The binder covers a patch of strands and loops on a DivIVA domain-containing protein from Micromonospora, where hydrophobic side chains lie among arginines and a lysine. The target sequence may be just one domain of that protein.

Target: MPVDALPNFTIVLRGYDPAQVDAVVRRAAEARVSTDPAQRSAVLSELSNTRLLVKFRGYDRSQVDDYLRQVTNLLR

Starting nanobody (VHH): QVQLQESGGGLVQAGGSLRLSCAASGRTSSVTDMAWFRQTPGKEREFVAAIDWSSGKTLYADSVKGRLTISRGNAKNTVSLQMNVLKPDDTAVYYCAAISSTPYYDTFYWGQGTQVTVSS

Computed backbone of the complex, before any changes:
């Protein structure tokens, strides 16, 4: 999935909590277009420290991990 | 390590009811979610229902919504599956499952299964 596009993650068994992922993705997208260095730094810290909960139905973990890694690289 | 033990399966007539129970034992303090799955021969396990231990929030497969109800059991670390208006298509082995989550990793546990047979 291209990093410049909003993600469309697959629902699978034993995936990440969709609500948690949606919130993190929204904050990361806002940070990518922000001119505020504090906002970018806050999101970078969140991405390195947040552990997403696994649910019996949720977003594909490798898809989410790949997207968040790519966004982290763009925010640095 | 978490161990899961199902009970309550059996033979029932179509339109009837059964109540399945699953008890978790062992290192249960990290269990965050419990669920029921089912499987017929030659098919993959099908999600039936799940419950978030902390919030009590439930989730159901569309095929069972309104007929099957997952709930916390009376005993600590137990879940139940109330099965009403049973159909022959509900015939399957029903598996209890649990997610144990720590700050570092998630582990999934499965029971041995209990047979439910619905005769027409």
């Amino acid at each position: 999935m291209p990093v410049d596009a909003l993600p469309n993650f697959t629902i699978v068994l034993r995936g990440y909590d969709p609500a948690q992922v949606d919130a993190v993705v929204r904050r990361a997208a806002e940070a990518r277009v922000s001119t505020d260095p504090a906002q970018r730094s806050a999101v970078l810290s969140e991405l390195s420290n947040t552990r997403l909960l696994v649910k019996f139905r949720g977003y594909d973990r490798s898809q989410v991990d790949d997207y968040l890694r790519q966004v982290t690289n763009l925010l640095r | 390590q978490v161990q899961l033990q199902e009970s309550g399966g059996g033979l029932v007539q179509a339109g009837g009811s059964l109540r399945l129970s699953c008890a978790a034992s062992g290192r249960t303090s990290s269990v965050t979610d419990m669920a029921w799955f089912r499987q017929t021969p030659g098919k993959e396990r099908e999600f039936v229902a799940a419950i978030d231990w902390s919030s009590g929030k439930t989730l159901y497969a569309d095929s069972v919504k309104g007929r099957l109800t997952i709930s916390r059991g009376n005993a600590k670390n137990t879940v139940s599956l109330q099965m009403n208006v049973l159909k022959p298509d509900d015939t399957a082995v029903y598996y209890c499952a649990a997610i144990s989550s720590t700050p570092y990793y998630d582990t999934f546990y499965w029971g041995q299964g209990t047979q439910v047979t619905v005769s027409s």

All structures and outcomes here come from computed models of the complex, with nothing measured. Residues are numbered sequentially along each chain, without an antibody numbering scheme. Every replacement is in the binder, and each candidate is made from and compared with the parent, the best design so far.

Q: Candidate 1 makes D52Y/I99V, in CDR2 and CDR3. How does it compare with the starting design?

A: Predicted binding is reduced, and the parent stays. In the parent, D52 forms a salt bridge with target K55, while I99 packs against target K55 and F56. The candidate has no reliable pose. Tyrosine cannot supply the negative charge, a plausible cost, but the two replacements are not separated here.

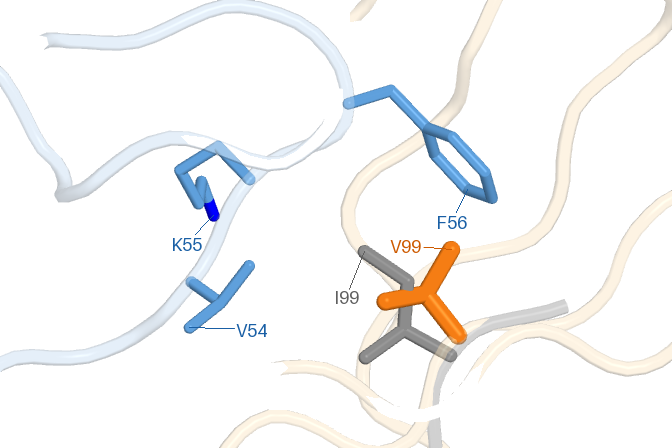
I99V laid onto the parent's pose near target V54, K55 and F56, with the old side chain gray, the new one orange and the target's residues blue. Here and below, any dashes link polar atoms that lie close in one sampled model; the discussion ignores those that don't recur across predictions.

Q: What does candidate 2, D33E/M34L/D106G, do?

A: Computed binding is about level, so the parent is kept. Its D33 rests against target F56, M34 grazes that ring, and D106 pairs with target R51. Glycine gives up that charge pair, but the candidate's pose is too uncertain to explain why the result holds steady.

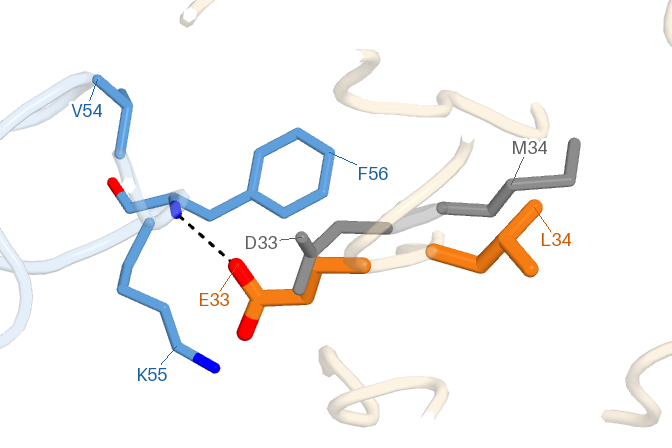
D33E/M34L beside target V54, K55 and F56.

Q: Candidate 3 combines W53L in CDR2 with D106E in CDR3. What follows?

A: The modelled interaction gets stronger, and both replacements are carried forward. Binder position 53 has no consistent target contact with either side chain. Position 106 trades its salt bridge with target R51 for packing against target V54, and binder S101 gains a hydrogen bond to the V54 backbone. The longer glutamate may help CDR3 settle along this loop.

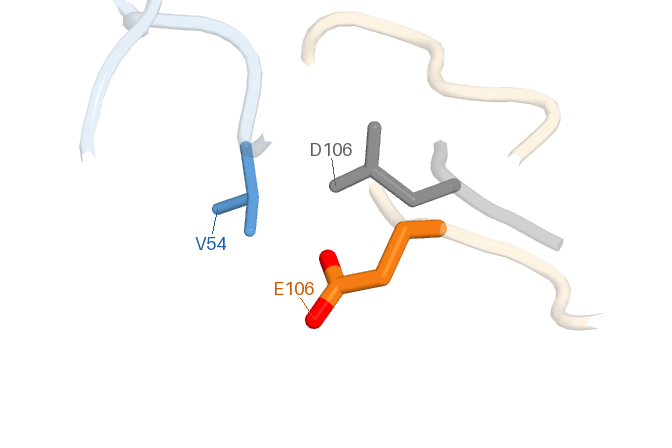
D106E near target V54, with the old binder laid onto the new pose.

Q: How does candidate 4 fare with I99V/F108D, both in CDR3?

A: It ranks higher and becomes the parent. F108 lay against target R14 and F56, whereas D108 forms a salt bridge with R14, a natural match of charges. V99 still packs on target F56, and binder D33 gains a hydrogen bond to the backbone of target R57. I99V also appeared in candidate 1, which casts suspicion on D52Y for that loss.

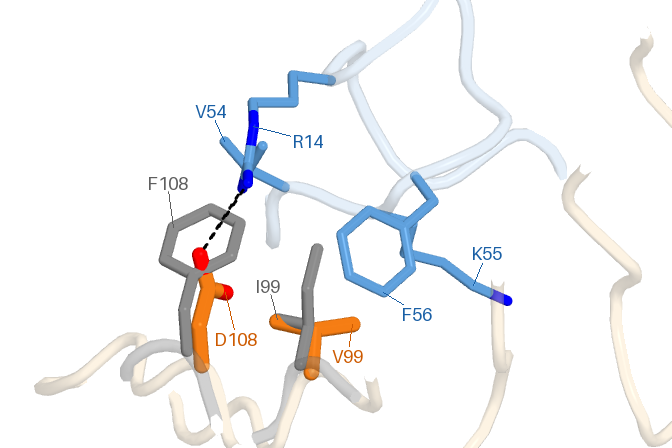
I99V/F108D with target R14, V54, K55 and F56.

Q: Candidate 5 carries T32M/K57D/T102D, one in each CDR. Which way does it go?

A: Computed binding goes up, and all three join the parent. T32 only brushed target K55, but the longer, hydrophobic M32 packs against both K55 and L53. Binder position 57 stays against target R57, and swapping lysine for aspartate may ease repulsion there. D102 loses threonine's faint touch on target L53. Binder V99 now reaches L53 too, though binder D52 comes near the like-charged target D17.

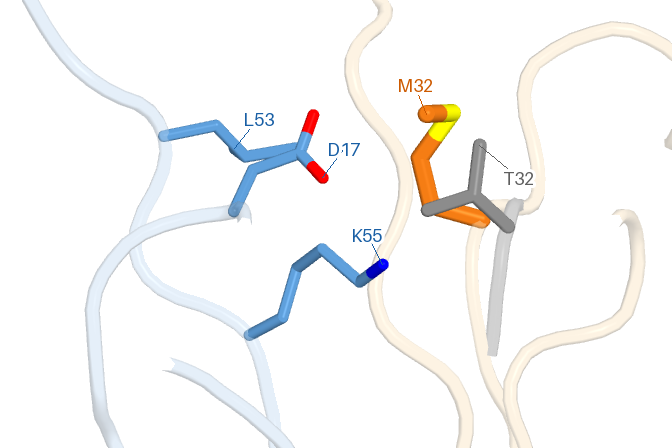
T32M with target D17, L53 and K55.

Q: What comes of D57Y/L59W/A97W, in CDR2 and CDR3, in candidate 6?

A: Predicted binding is sharply reduced, and the parent stays. Its D57 lies against target R57, L59 against target V12, L13 and R57, and A97 against target F56. No dependable pose emerges for the candidate. Three large rings may simply overfill places that smaller side chains already occupy.

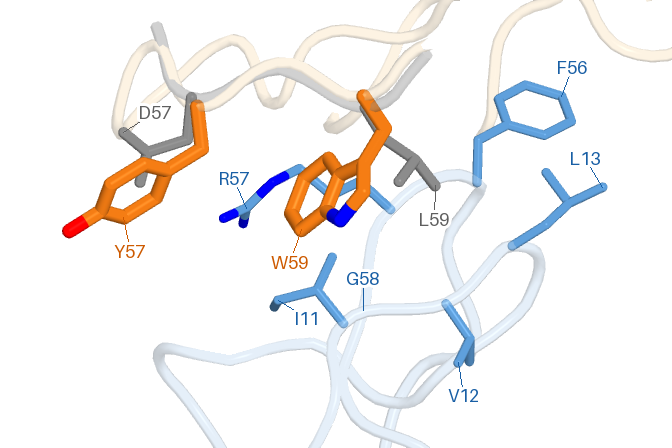
D57Y/L59W laid onto the parent's pose near target I11, V12, L13, F56 and R57.

Q: Candidate 7 changes CDR2 with A50L/L59T. What is the result?

A: It ranks far lower and is dropped. The parent's A50 just touches target F56 and R57, so leucine may lack room there. Threonine is shorter and more polar than L59, and would probably cover target V12 and L13 less well. With the pose unresolved, both ideas remain inferences.

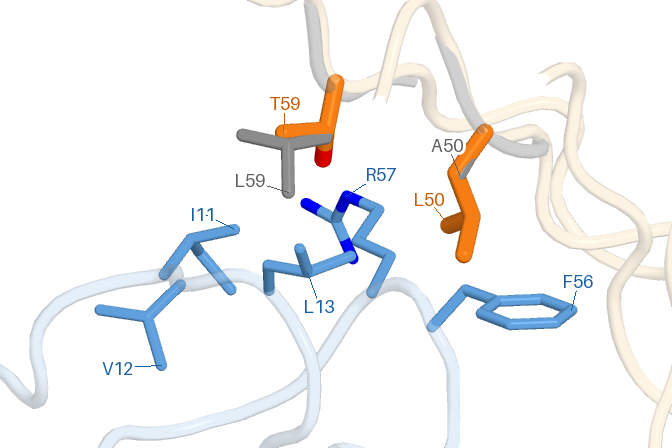
A50L/L59T laid onto the parent's pose near target I11, V12, L13, F56 and R57.

Q: Where does V31I/P103G/Y105H, in CDR1 and CDR3, leave candidate 8?

A: Predicted binding is improved, making this the new parent. None of the three old residues had a stable target contact, and I31 still has none. G103 now grazes target L53, and H105 grazes R51 and L53. Their neighbours gain more: binder Y104 makes a backbone hydrogen bond to target R51, while E106 packs on target L53 and hydrogen-bonds to the V54 backbone. Binder V99 leaves L53. Replacing rigid proline with glycine may let CDR3 fit better, though no replacement is tested alone.

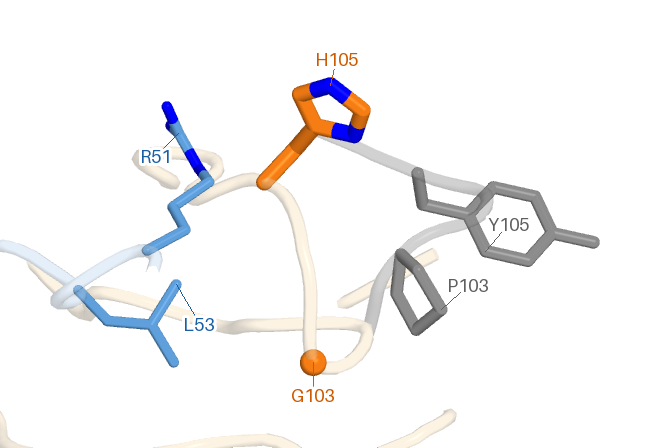
P103G/Y105H near target R51 and L53, with the old binder laid onto the new pose.

Q: Candidate 9 alters CDR3 with S101R/Y104H/D108Y. How does it rank?

A: Far below the parent, which is retained. The binder adopts another pose, and R101, replacing a serine that skimmed target L53, sits near the equally positive target R14. H104 lacks the backbone bond to target R51. Y108 packs on target L13 in place of the R14 salt bridge. Trading attraction for repulsion at R14 probably contributes.

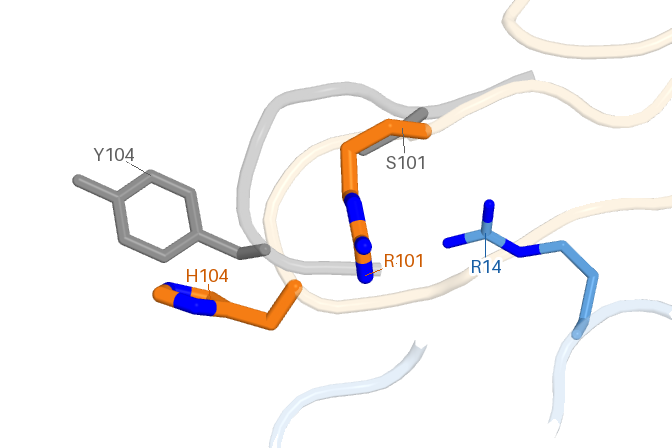
S101R/Y104H near target R14, with the old binder laid onto the new pose.

Q: What happens with D57K/E106F/D108F, in CDR2 and CDR3, in candidate 10?

A: Computed binding goes down steeply, so nothing is kept. The parent's E106 and D108 form salt bridges with target R51 and R14. In a different pose, F106 packs on target R14 and V54, F108 on target L13, and binder K57 on target F56 instead of R57. The new packing apparently cannot make up for removing three acids from a positively charged site.

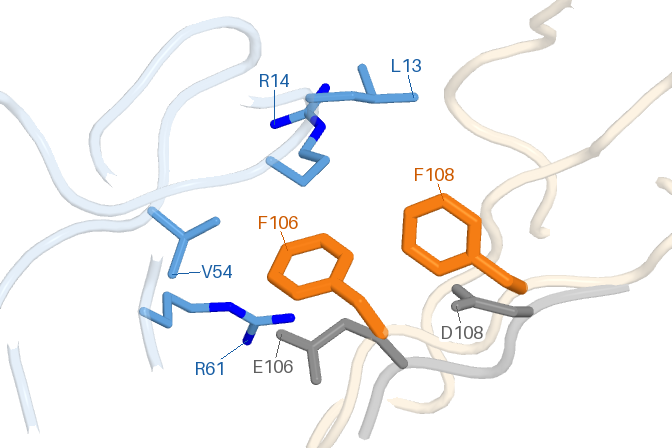
E106F/D108F near target L13, R14, V54 and R61, with the old binder laid onto the new pose.

Q: Candidate 11 spreads D33T/D57P/Y104F across the three CDRs. What is the effect?

A: The modelled interaction gets much weaker, and the parent stands. Its D33 packs on target K55 and F56, forms a salt bridge with K55, and hydrogen-bonds to the F56 and R57 backbone. Threonine lacks that charge. Proline could strain CDR2 beside target R57, and F104 alters the residue bonded to target R51. No trustworthy pose shows which matters most.

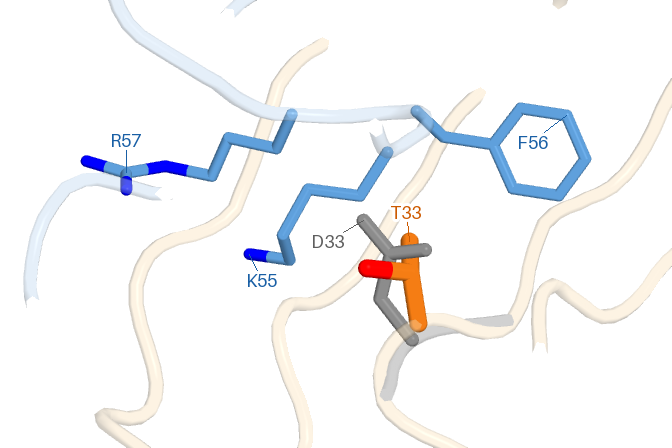
D33T laid onto the parent's pose near target K55, F56 and R57.

Q: How does candidate 12 do with A35L/L59I/D108K, again one per CDR?

A: It ranks much lower and is set aside. A35 packed against target F56, but in a shifted pose L35 only skims target L13. I59 keeps target L13 and R57 and adds F56, but loses I11 and V12. K108 has no lasting contact, and binder D33 takes over the salt bridge with target R14, while binder M32 leaves target L53 and K55. Crowding at F56 and the reversed charge could each displace the binder.

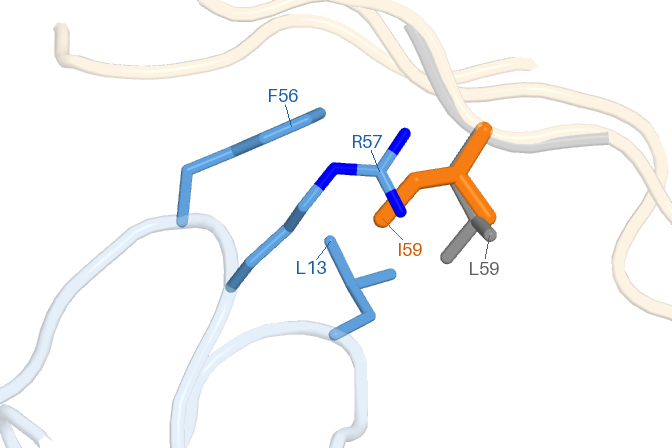
L59I near target L13, F56 and R57, with the old binder laid onto the new pose.

Q: Candidate 13 places A50V/L59Y in CDR2. What does that bring?

A: A large drop in predicted binding, leaving the parent in place. V50 presses on target R57, which alanine hardly touched. Y59 also meets R57 but gives up leucine's packing on target I11, V12 and L13. Binder D57 and T58 lose their contacts with target R57, and Y104 loses its bond to target R51. New contacts from binder S101 to target L53 and V54 do not seem to compensate.

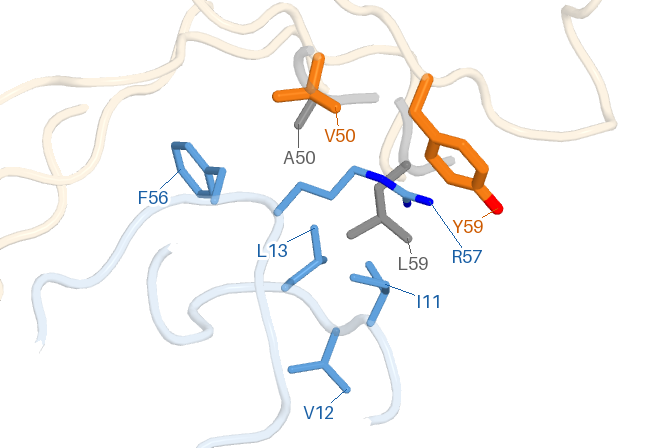
A50V/L59Y with target I11, V12, L13, F56 and R57.

Q: What about D33T/Y104T, in CDR1 and CDR3, in candidate 14?

A: Computed binding falls a long way, and the parent is unchanged. As in candidate 11, no convincing pose is found. Both remove binder D33 from target K55, F56 and R57, which points to that acid. Both also replace Y104, with its backbone bond to target R51, so the cause stays open.

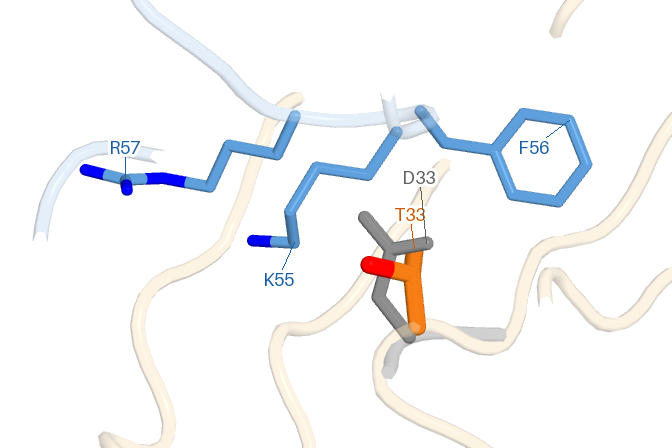
D33T laid onto the parent's pose near target K55, F56 and R57.

Q: Candidate 15 pairs A35R in CDR1 with Y104F in CDR3. How does it turn out?

A: Predicted binding is greatly reduced, and neither is adopted. R35 packs on target L13, where alanine met F56, and F104 loses the bond to target R51. The pose shifts much as in candidate 12, with binder M32 and D33 moving from target K55 to R14. Two different large residues at position 35 accompany a similar slide, suggesting that F56 needs the space alanine leaves.

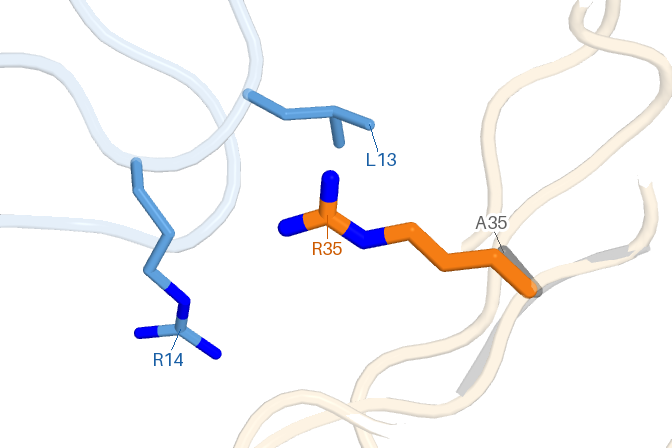
A35R near target L13 and R14, with the old binder laid onto the new pose.

Q: What does M32T/G103P/E106D, three returns to starting residues in CDR1 and CDR3, do in candidate 16?

A: The modelled interaction weakens greatly, so the parent remains. T32 merely brushes target L53 and K55, where methionine packed, and P103 loses glycine's light touch on L53. D106 only grazes L53, without glutamate's links to target R51 and V54. Binder Y104 also lets go of R51. Binder D57 gains a salt bridge with target R57, but shorter side chains and a stiffer loop appear to cost more.

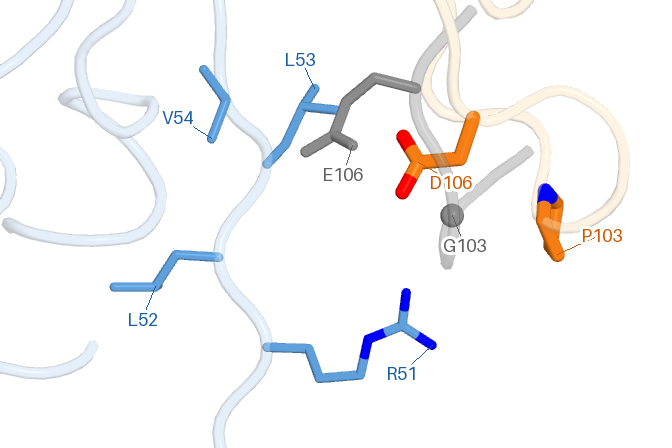
G103P/E106D with target R51, L52, L53 and V54.

Q: Candidate 17 has L59F/D108Y, in CDR2 and CDR3. Where does it land?

A: It ranks far lower, and the parent is kept. The replacements remove the leucine lying against target I11, V12, L13 and R57 and the acid paired with target R14. The candidate cannot be placed with confidence, but either loss could plausibly matter.

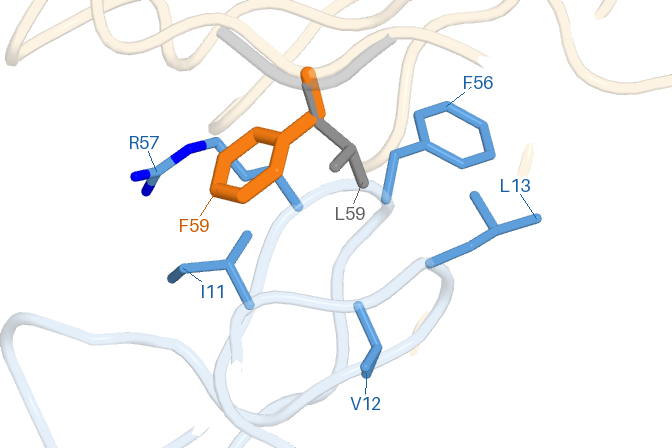
L59F laid onto the parent's pose near target I11, V12, L13, F56 and R57.

The best design overall is candidate 8, carrying V31I/T32M/W53L/K57D/I99V/T102D/P103G/Y105H/D106E/F108D. Its predicted binding is far better than the starting design's, and its interface is modelled with confidence.

Final design: QVQLQESGGGLVQAGGSLRLSCAASGRTSSIMDMAWFRQTPGKEREFVAAIDLSSGDTLYADSVKGRLTISRGNAKNTVSLQMNVLKPDDTAVYYCAAVSSDGYHETDYWGQGTQVTVSS

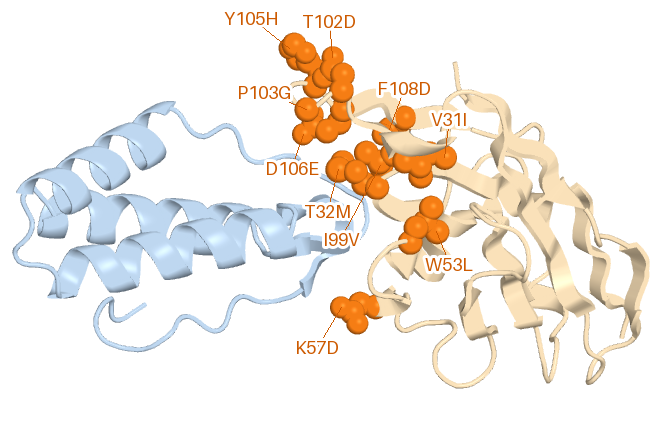
The whole final complex, with the target pale blue, the binder pale orange and side chains that differ from the start as orange spheres.

The predictions favor a binder that surrounds target F56 and answers the nearby positive charges with acids. Binder A35, F37, A97 and V99 pack around that ring, with small residues preferred at 35, 97 and nearby 50. Binder F47 covers target L13, leucine at 59 spans target I11, V12, L13 and R57, and a long hydrophobic M32 reaches target L53 and K55.

Among the acids, binder D33 and D52 pair with target K55, D108 with R14, and the longer E106 with R51, while binder D57 lies against target R57. Hydrogen bonds from binder D33, T58, Y104 and E106 fasten the target stretch from R51 to R57, perhaps helped by a flexible G103.

Because replacements always came in groups, each preference is an inference. Taken together, the predictions argue against adding bulk around target F56, replacing binder L59 or Y104, stripping out the interface acids, or bringing positive charge toward target R14.